The target is a putative dioxygenase from Pseudomonadota.

Target sequence: MAILKFDHFNIRAPRELLDEVKTFYEEVVGLKVGPRPNFPFFGYWLYVENQPILHLMDWGEAPQNDEPSARFLDHVAFACDDLEGFIQKFKGLKVDFSSRSFDLPAGGKLTQLNITDPCGTGVELNFTQP

Starting nanobody, numbered sequentially along the chain: QVQLQESGGGLVQAGGSLRLSCAASGNTSNIASMGWYRQAPGKERELVASILNVGLPVYADSVKGRFTISRDNAKNTVYLQMNSLKPEDTAVYYCAARVLLPRPEGSNSRPVRDYWGQGTQVTVSS

All structures and outcomes here are computed, so "better" and "worse" refer to predictions rather than measured affinities.

Trial 1 is R98T in CDR3, which weakens predicted affinity for the target. The binder's Arg98 lies against target Leu17 and forms a salt bridge with Glu20, both helix residues. Threonine has neither the reach nor the charge for this, and the variant cannot be placed reliably. The starting design remains the incumbent.

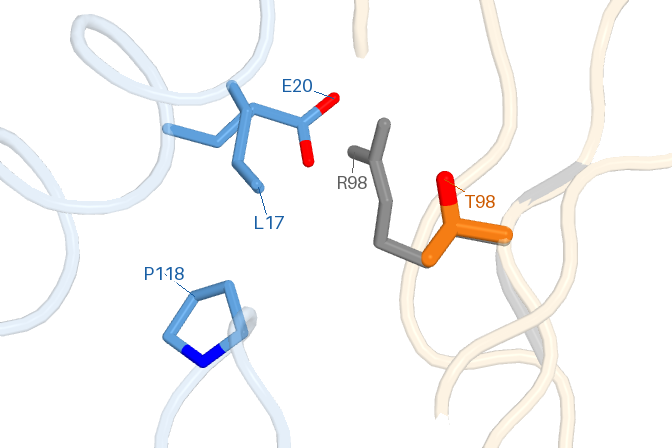
R98T near target Leu17 and Glu20, overlaid on the earlier pose, with the old side chain gray, the new one orange and target residues blue. Only one of the repeated predictions is pictured each time, with dashes for its possible hydrogen bonds; some don't hold up in repeat predictions, and the text doesn't count them.

Trial 2 pairs E105A and N108R in CDR3, and the binder's modelled hold is essentially unchanged. Position 105 has no consistent contact either way. Arg108 keeps the backbone hydrogen bond to target Asp74 and the contact with His75, adding a hydrogen bond to target Asn114 and a salt bridge with Glu124. These additions bring no net gain, so the pair is dropped.

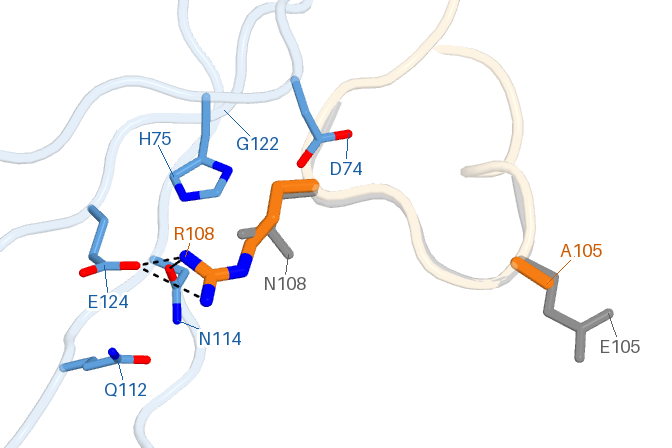
N108R and E105A, with target Asp74, His75, Asn114 and Glu124.

If the binder takes on R110T, as in trial 3, its engagement is predicted to be impaired. Arg110 in CDR3 pairs with target Asp96, rests on Thr116 and makes a backbone-to-backbone hydrogen bond with Gly120. The threonine variant has no dependable pose, plausibly because a short, neutral side chain cannot replace the salt bridge. Arg110 stays.

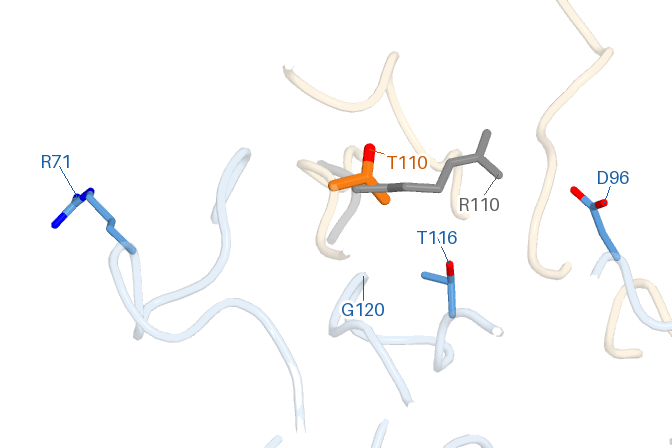
R110T, with target Asp96, Thr116 and Gly120.

Benchmarked against the incumbent, trial 4's CDR3 double mutant L100K/S109H ranks lower for predicted binding. Leu100 ordinarily touches target Thr116, and Ser109 touches Asp74. The variant's placement is uncertain. A charge replacing leucine or a ring replacing serine could be responsible, and neither mutation is kept.

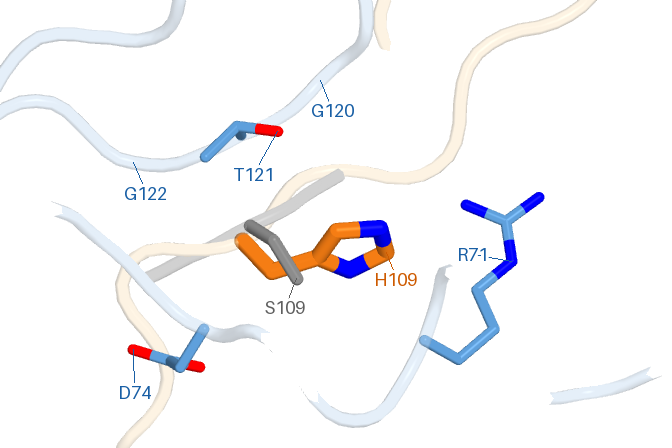
S109H, with target Asp74, Gly120, Thr121 and Gly122.

In trial 5, computed binding by the N108G variant resembles that of the incumbent. Glycine gives up the contact with target His75 but retains the backbone bond to Asp74, while the binder's Ser109 gains hydrogen bonds to the backbones of Asp74 and Gly122. The asparagine side chain seems dispensable, but removing it earns nothing, so it stays.

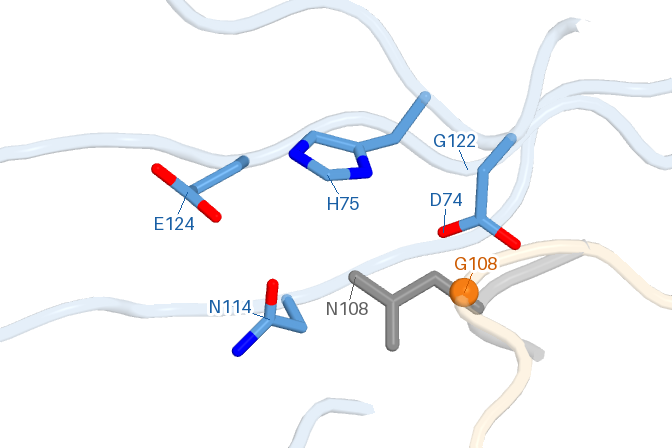
N108G, with target Asp74, His75 and Gly122.

Trial 6 makes S107Y in CDR3, which improves predicted affinity. Serine's hydrogen bond to target Asp74 gives way to a tyrosine lying against Pro68, Ser69 and Asp74. The binder's Pro104 and Ser109 also reach Pro68, and Ser109 gains a backbone bond to Asp74. Broader coverage of this target loop probably explains the gain, and the variant becomes the incumbent.

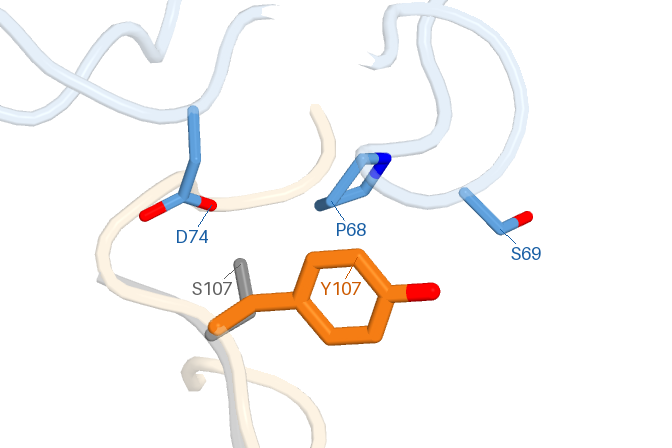
S107Y, with target Pro68, Ser69 and Asp74.

With Y107S and R110G in trial 7, the modelled hold loosens. The restored Ser107 only grazes target Asp74, and the new contacts with Pro68 disappear. Gly110 keeps backbone bonds to Arg71 and Gly120 but loses Asp96 and Thr116. Extra bonds from the binder's Asn108 do not compensate. Since the reversion alone undoes a gain, glycine's share of the loss is unclear. The incumbent stands.

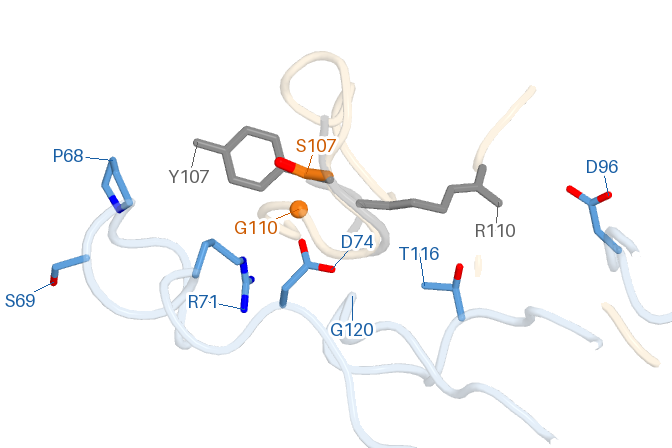
R110G and Y107S, with target Pro68, Asp74, Asp96 and Thr116.

Trial 8 introduces R113K in CDR3, and engagement is expected to suffer. In the incumbent's model, Arg113 forms salt bridges with target Asp66 and Glu67. Lysine keeps the charge yet finds no lasting partner, and the Tyr107 contact with target Pro68 and the Arg110 bond to target Arg71 also go. This acidic loop seems to need arginine's longer reach or broader charged group, so Arg113 stays.

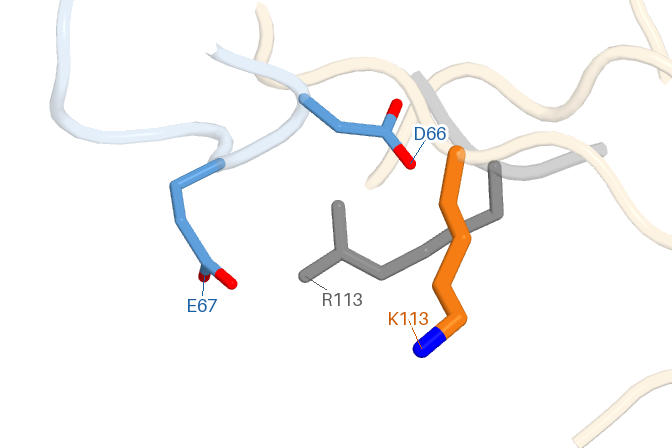
R113K, with target Asp66 and Glu67.

Trial 9's CDR3 mutation, P111H, ranks about level with the incumbent for predicted binding. Proline touches target Glu67 and Pro68, whereas histidine touches only Pro68. The binder's Asp114 gains a backbone bond to target Asn65, while Pro104 and Tyr107 leave Pro68. The changes may simply cancel, and histidine is not adopted.

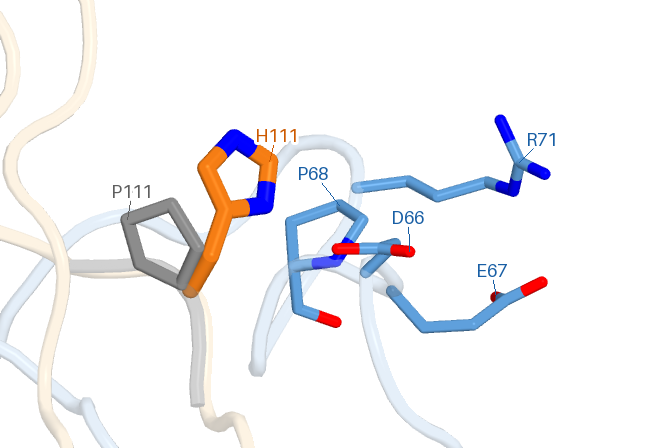
P111H, with target Glu67 and Pro68.

Computed binding by trial 10's S33N variant trails the incumbent's by a wide margin. Ser33 in CDR1 hydrogen-bonds to target Glu20, and the variant has no reliable pose. Asparagine can donate hydrogen bonds too, but it may be too large where the binder's Ser50, Leu52 and Arg98 also converge on that glutamate. Serine is retained.

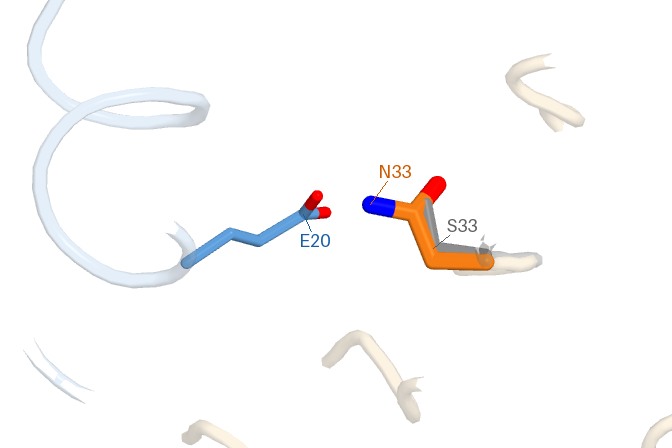
S33N overlaid on the earlier pose, with target Glu20.

Trial 11 combines L56F in CDR2 with P111L in CDR3, and predicted affinity improves. Phe56 keeps leucine's contacts with target Thr23 and Glu27 and extends to hydrophobic Leu93. Leu111 adds Asp66 to proline's Glu67 and Pro68, and the adjacent Val112 gains a backbone-to-backbone bond with Asp66 and a contact with Pro63. The binder's Arg103 now meets Pro68, while Tyr107 leaves Pro68 and Ser69. Either mutation could be driving the gain, and both enter the incumbent.

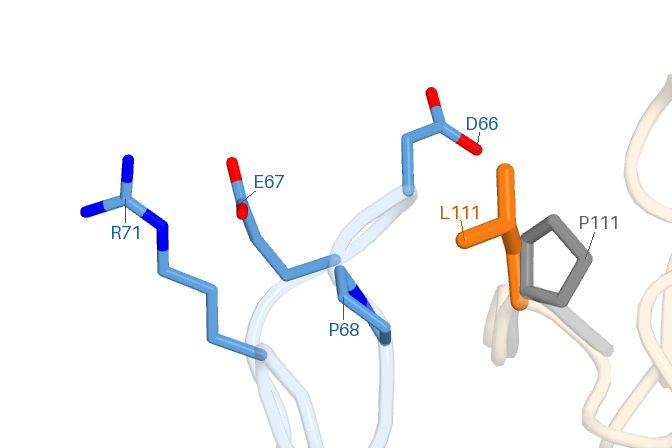
P111L, with target Asp66, Glu67 and Pro68.

With R98T and R113T in trial 12, the modelled hold loosens sharply. This removes the arginine that pairs with target Glu20 and the one that now pairs with Asp66 and touches Asn65. No trustworthy pose results. Losing charged anchors on separate patches is a likely cause, though their shares cannot be separated. Both arginines stay.

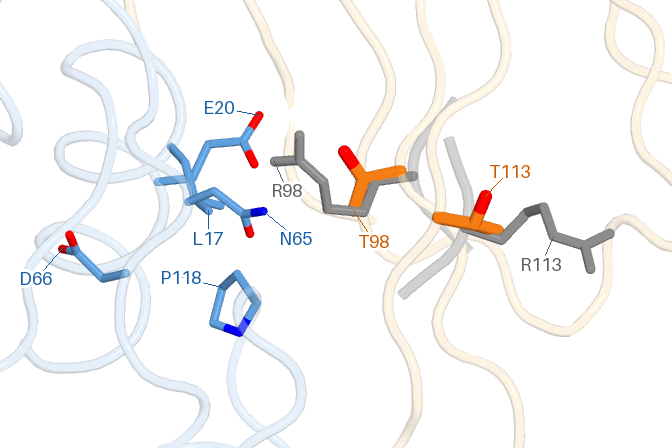
R98T and R113T, with target Leu17, Glu20, Asn65 and Asp66.

If the binder takes on R98G in trial 13, its predicted engagement is impaired. Glycine replaces neither the contact with target Leu17 nor the bridge to Glu20, and the binder's Leu111 also loses Asp66 and Glu67. Since threonine and glycine both fall short, the problem is probably the missing arginine itself. The incumbent is kept.

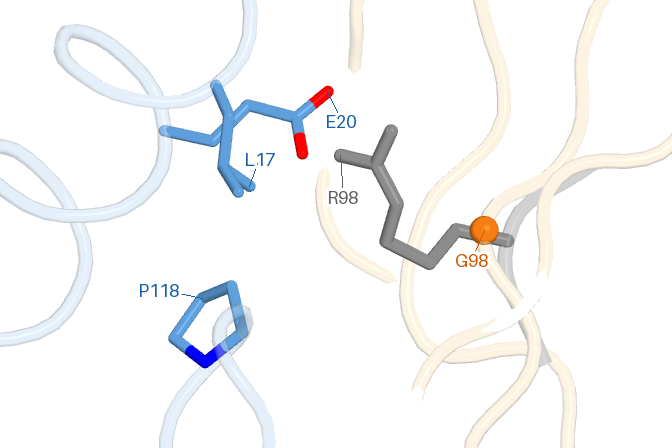
R98G, with target Leu17 and Glu20.

Benchmarked against the incumbent, trial 14's F56L/L111G ranks lower for predicted binding. Leu56 no longer reaches target Leu93, Gly111 merely brushes Asp66 and Pro68, and Val112 loses its backbone bond to Asp66. The binder's Pro104 and Tyr107 return to Pro68, but apparently that is not enough. The larger side chains stay, still without individual credit.

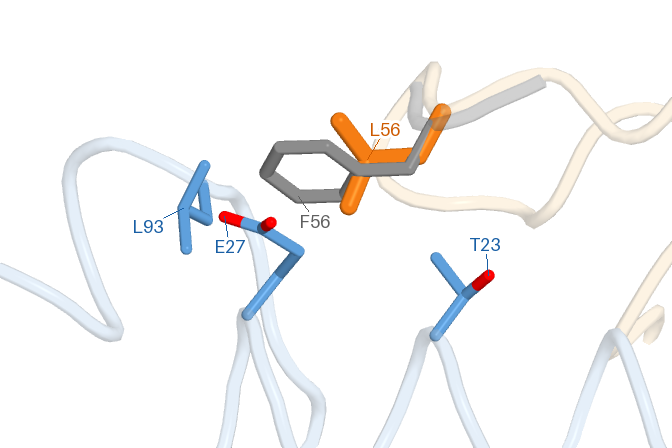
F56L, with target Thr23, Glu27 and Leu93.

In trial 15, computed binding by the N108I variant surpasses that of the incumbent. Asparagine here hydrogen-bonds to target His75 and Asn114. Isoleucine instead nestles against these strand residues and Gly122, keeping the backbone bond to Asp74 and adding one to Thr116, while Ser109 gains contact with target Thr121. Arginine and glycine made little difference here in an earlier background, which suggests that snug nonpolar contact is worth more than polar side-chain bonds. Ile108 is carried forward.

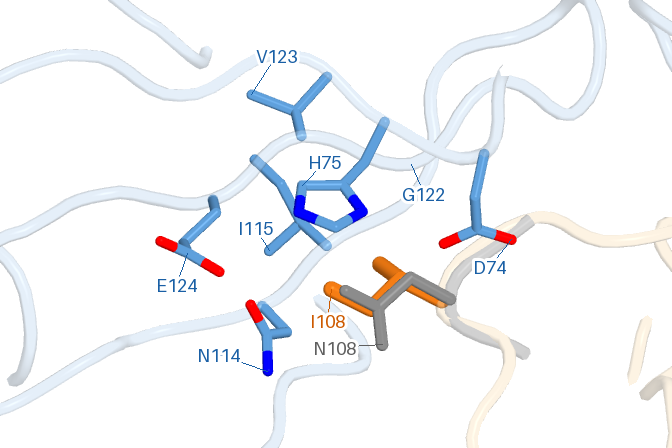
N108I, with target Asp74, His75, Asn114 and Gly122.

Trial 16 pairs V54A in CDR2 with D114N in CDR3, and predicted affinity improves. Valine sat against target Leu93 and Val95, whereas alanine only skims them and Val28. Meanwhile, the neighboring Asn53 gains a hydrogen bond to the backbone of target Lys94. The binder's Asn114 keeps its backbone bond to target Asn65, adds a side-chain bond to it, and removes a negative charge near an acidic loop. Either change could account for the gain, and both are kept.

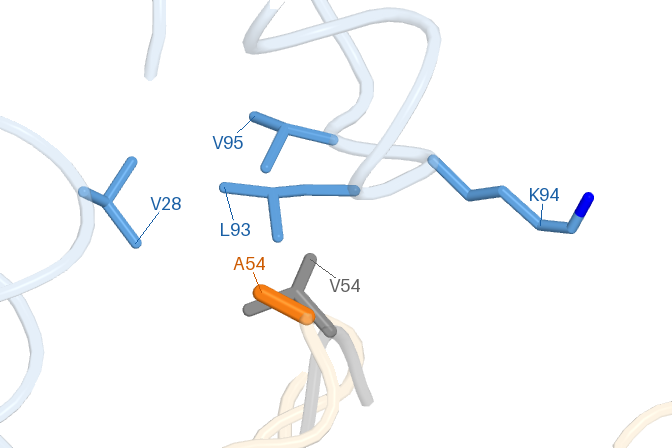
V54A, with target Val28, Leu93, Lys94 and Val95.

The overall best design carries V54A, L56F, S107Y, N108I, P111L and D114N. It ranks far above the start for predicted binding, and its interface is modelled with confidence.

Final sequence: QVQLQESGGGLVQAGGSLRLSCAASGNTSNIASMGWYRQAPGKERELVASILNAGFPVYADSVKGRFTISRDNAKNTVYLQMNSLKPEDTAVYYCAARVLLPRPEGYISRLVRNYWGQGTQVTVSS

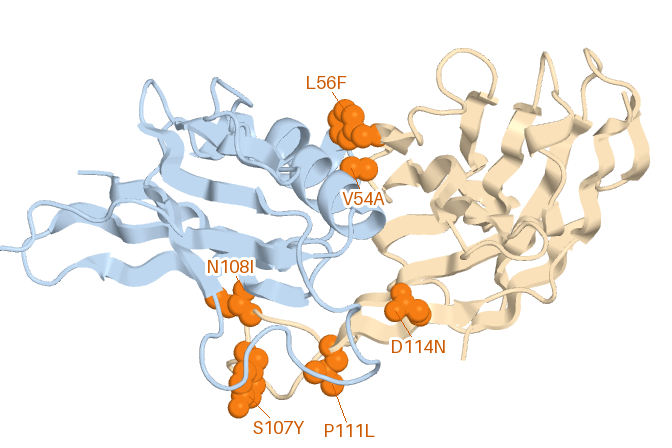
The final complex, with the target pale blue, the binder pale orange and the side chains that differ from the start as orange spheres.

For this target, the predictions favor arginines facing its acidic residues: binder Arg98 at Glu20, Arg110 at Asp96 and Arg113 at Asp66. They also favor a small hydrogen-bonding serine at binder position 33 and a branched, nonpolar isoleucine at 108, against the target's strands. Tyr107 helps when introduced, although it is not among the final model's steady contacts.

Phe56 toward target Leu93 and Leu111 along the Asp66 to Pro68 loop are supported only as a pair, as are Ala54 and Asn114 of the binder. The predictions argue against shortening the anchoring arginines, even to lysine at 113, against asparagine at 33, and against combining Lys100 with His109. An added salt bridge, like the one from Arg108, is no guarantee of better predicted binding.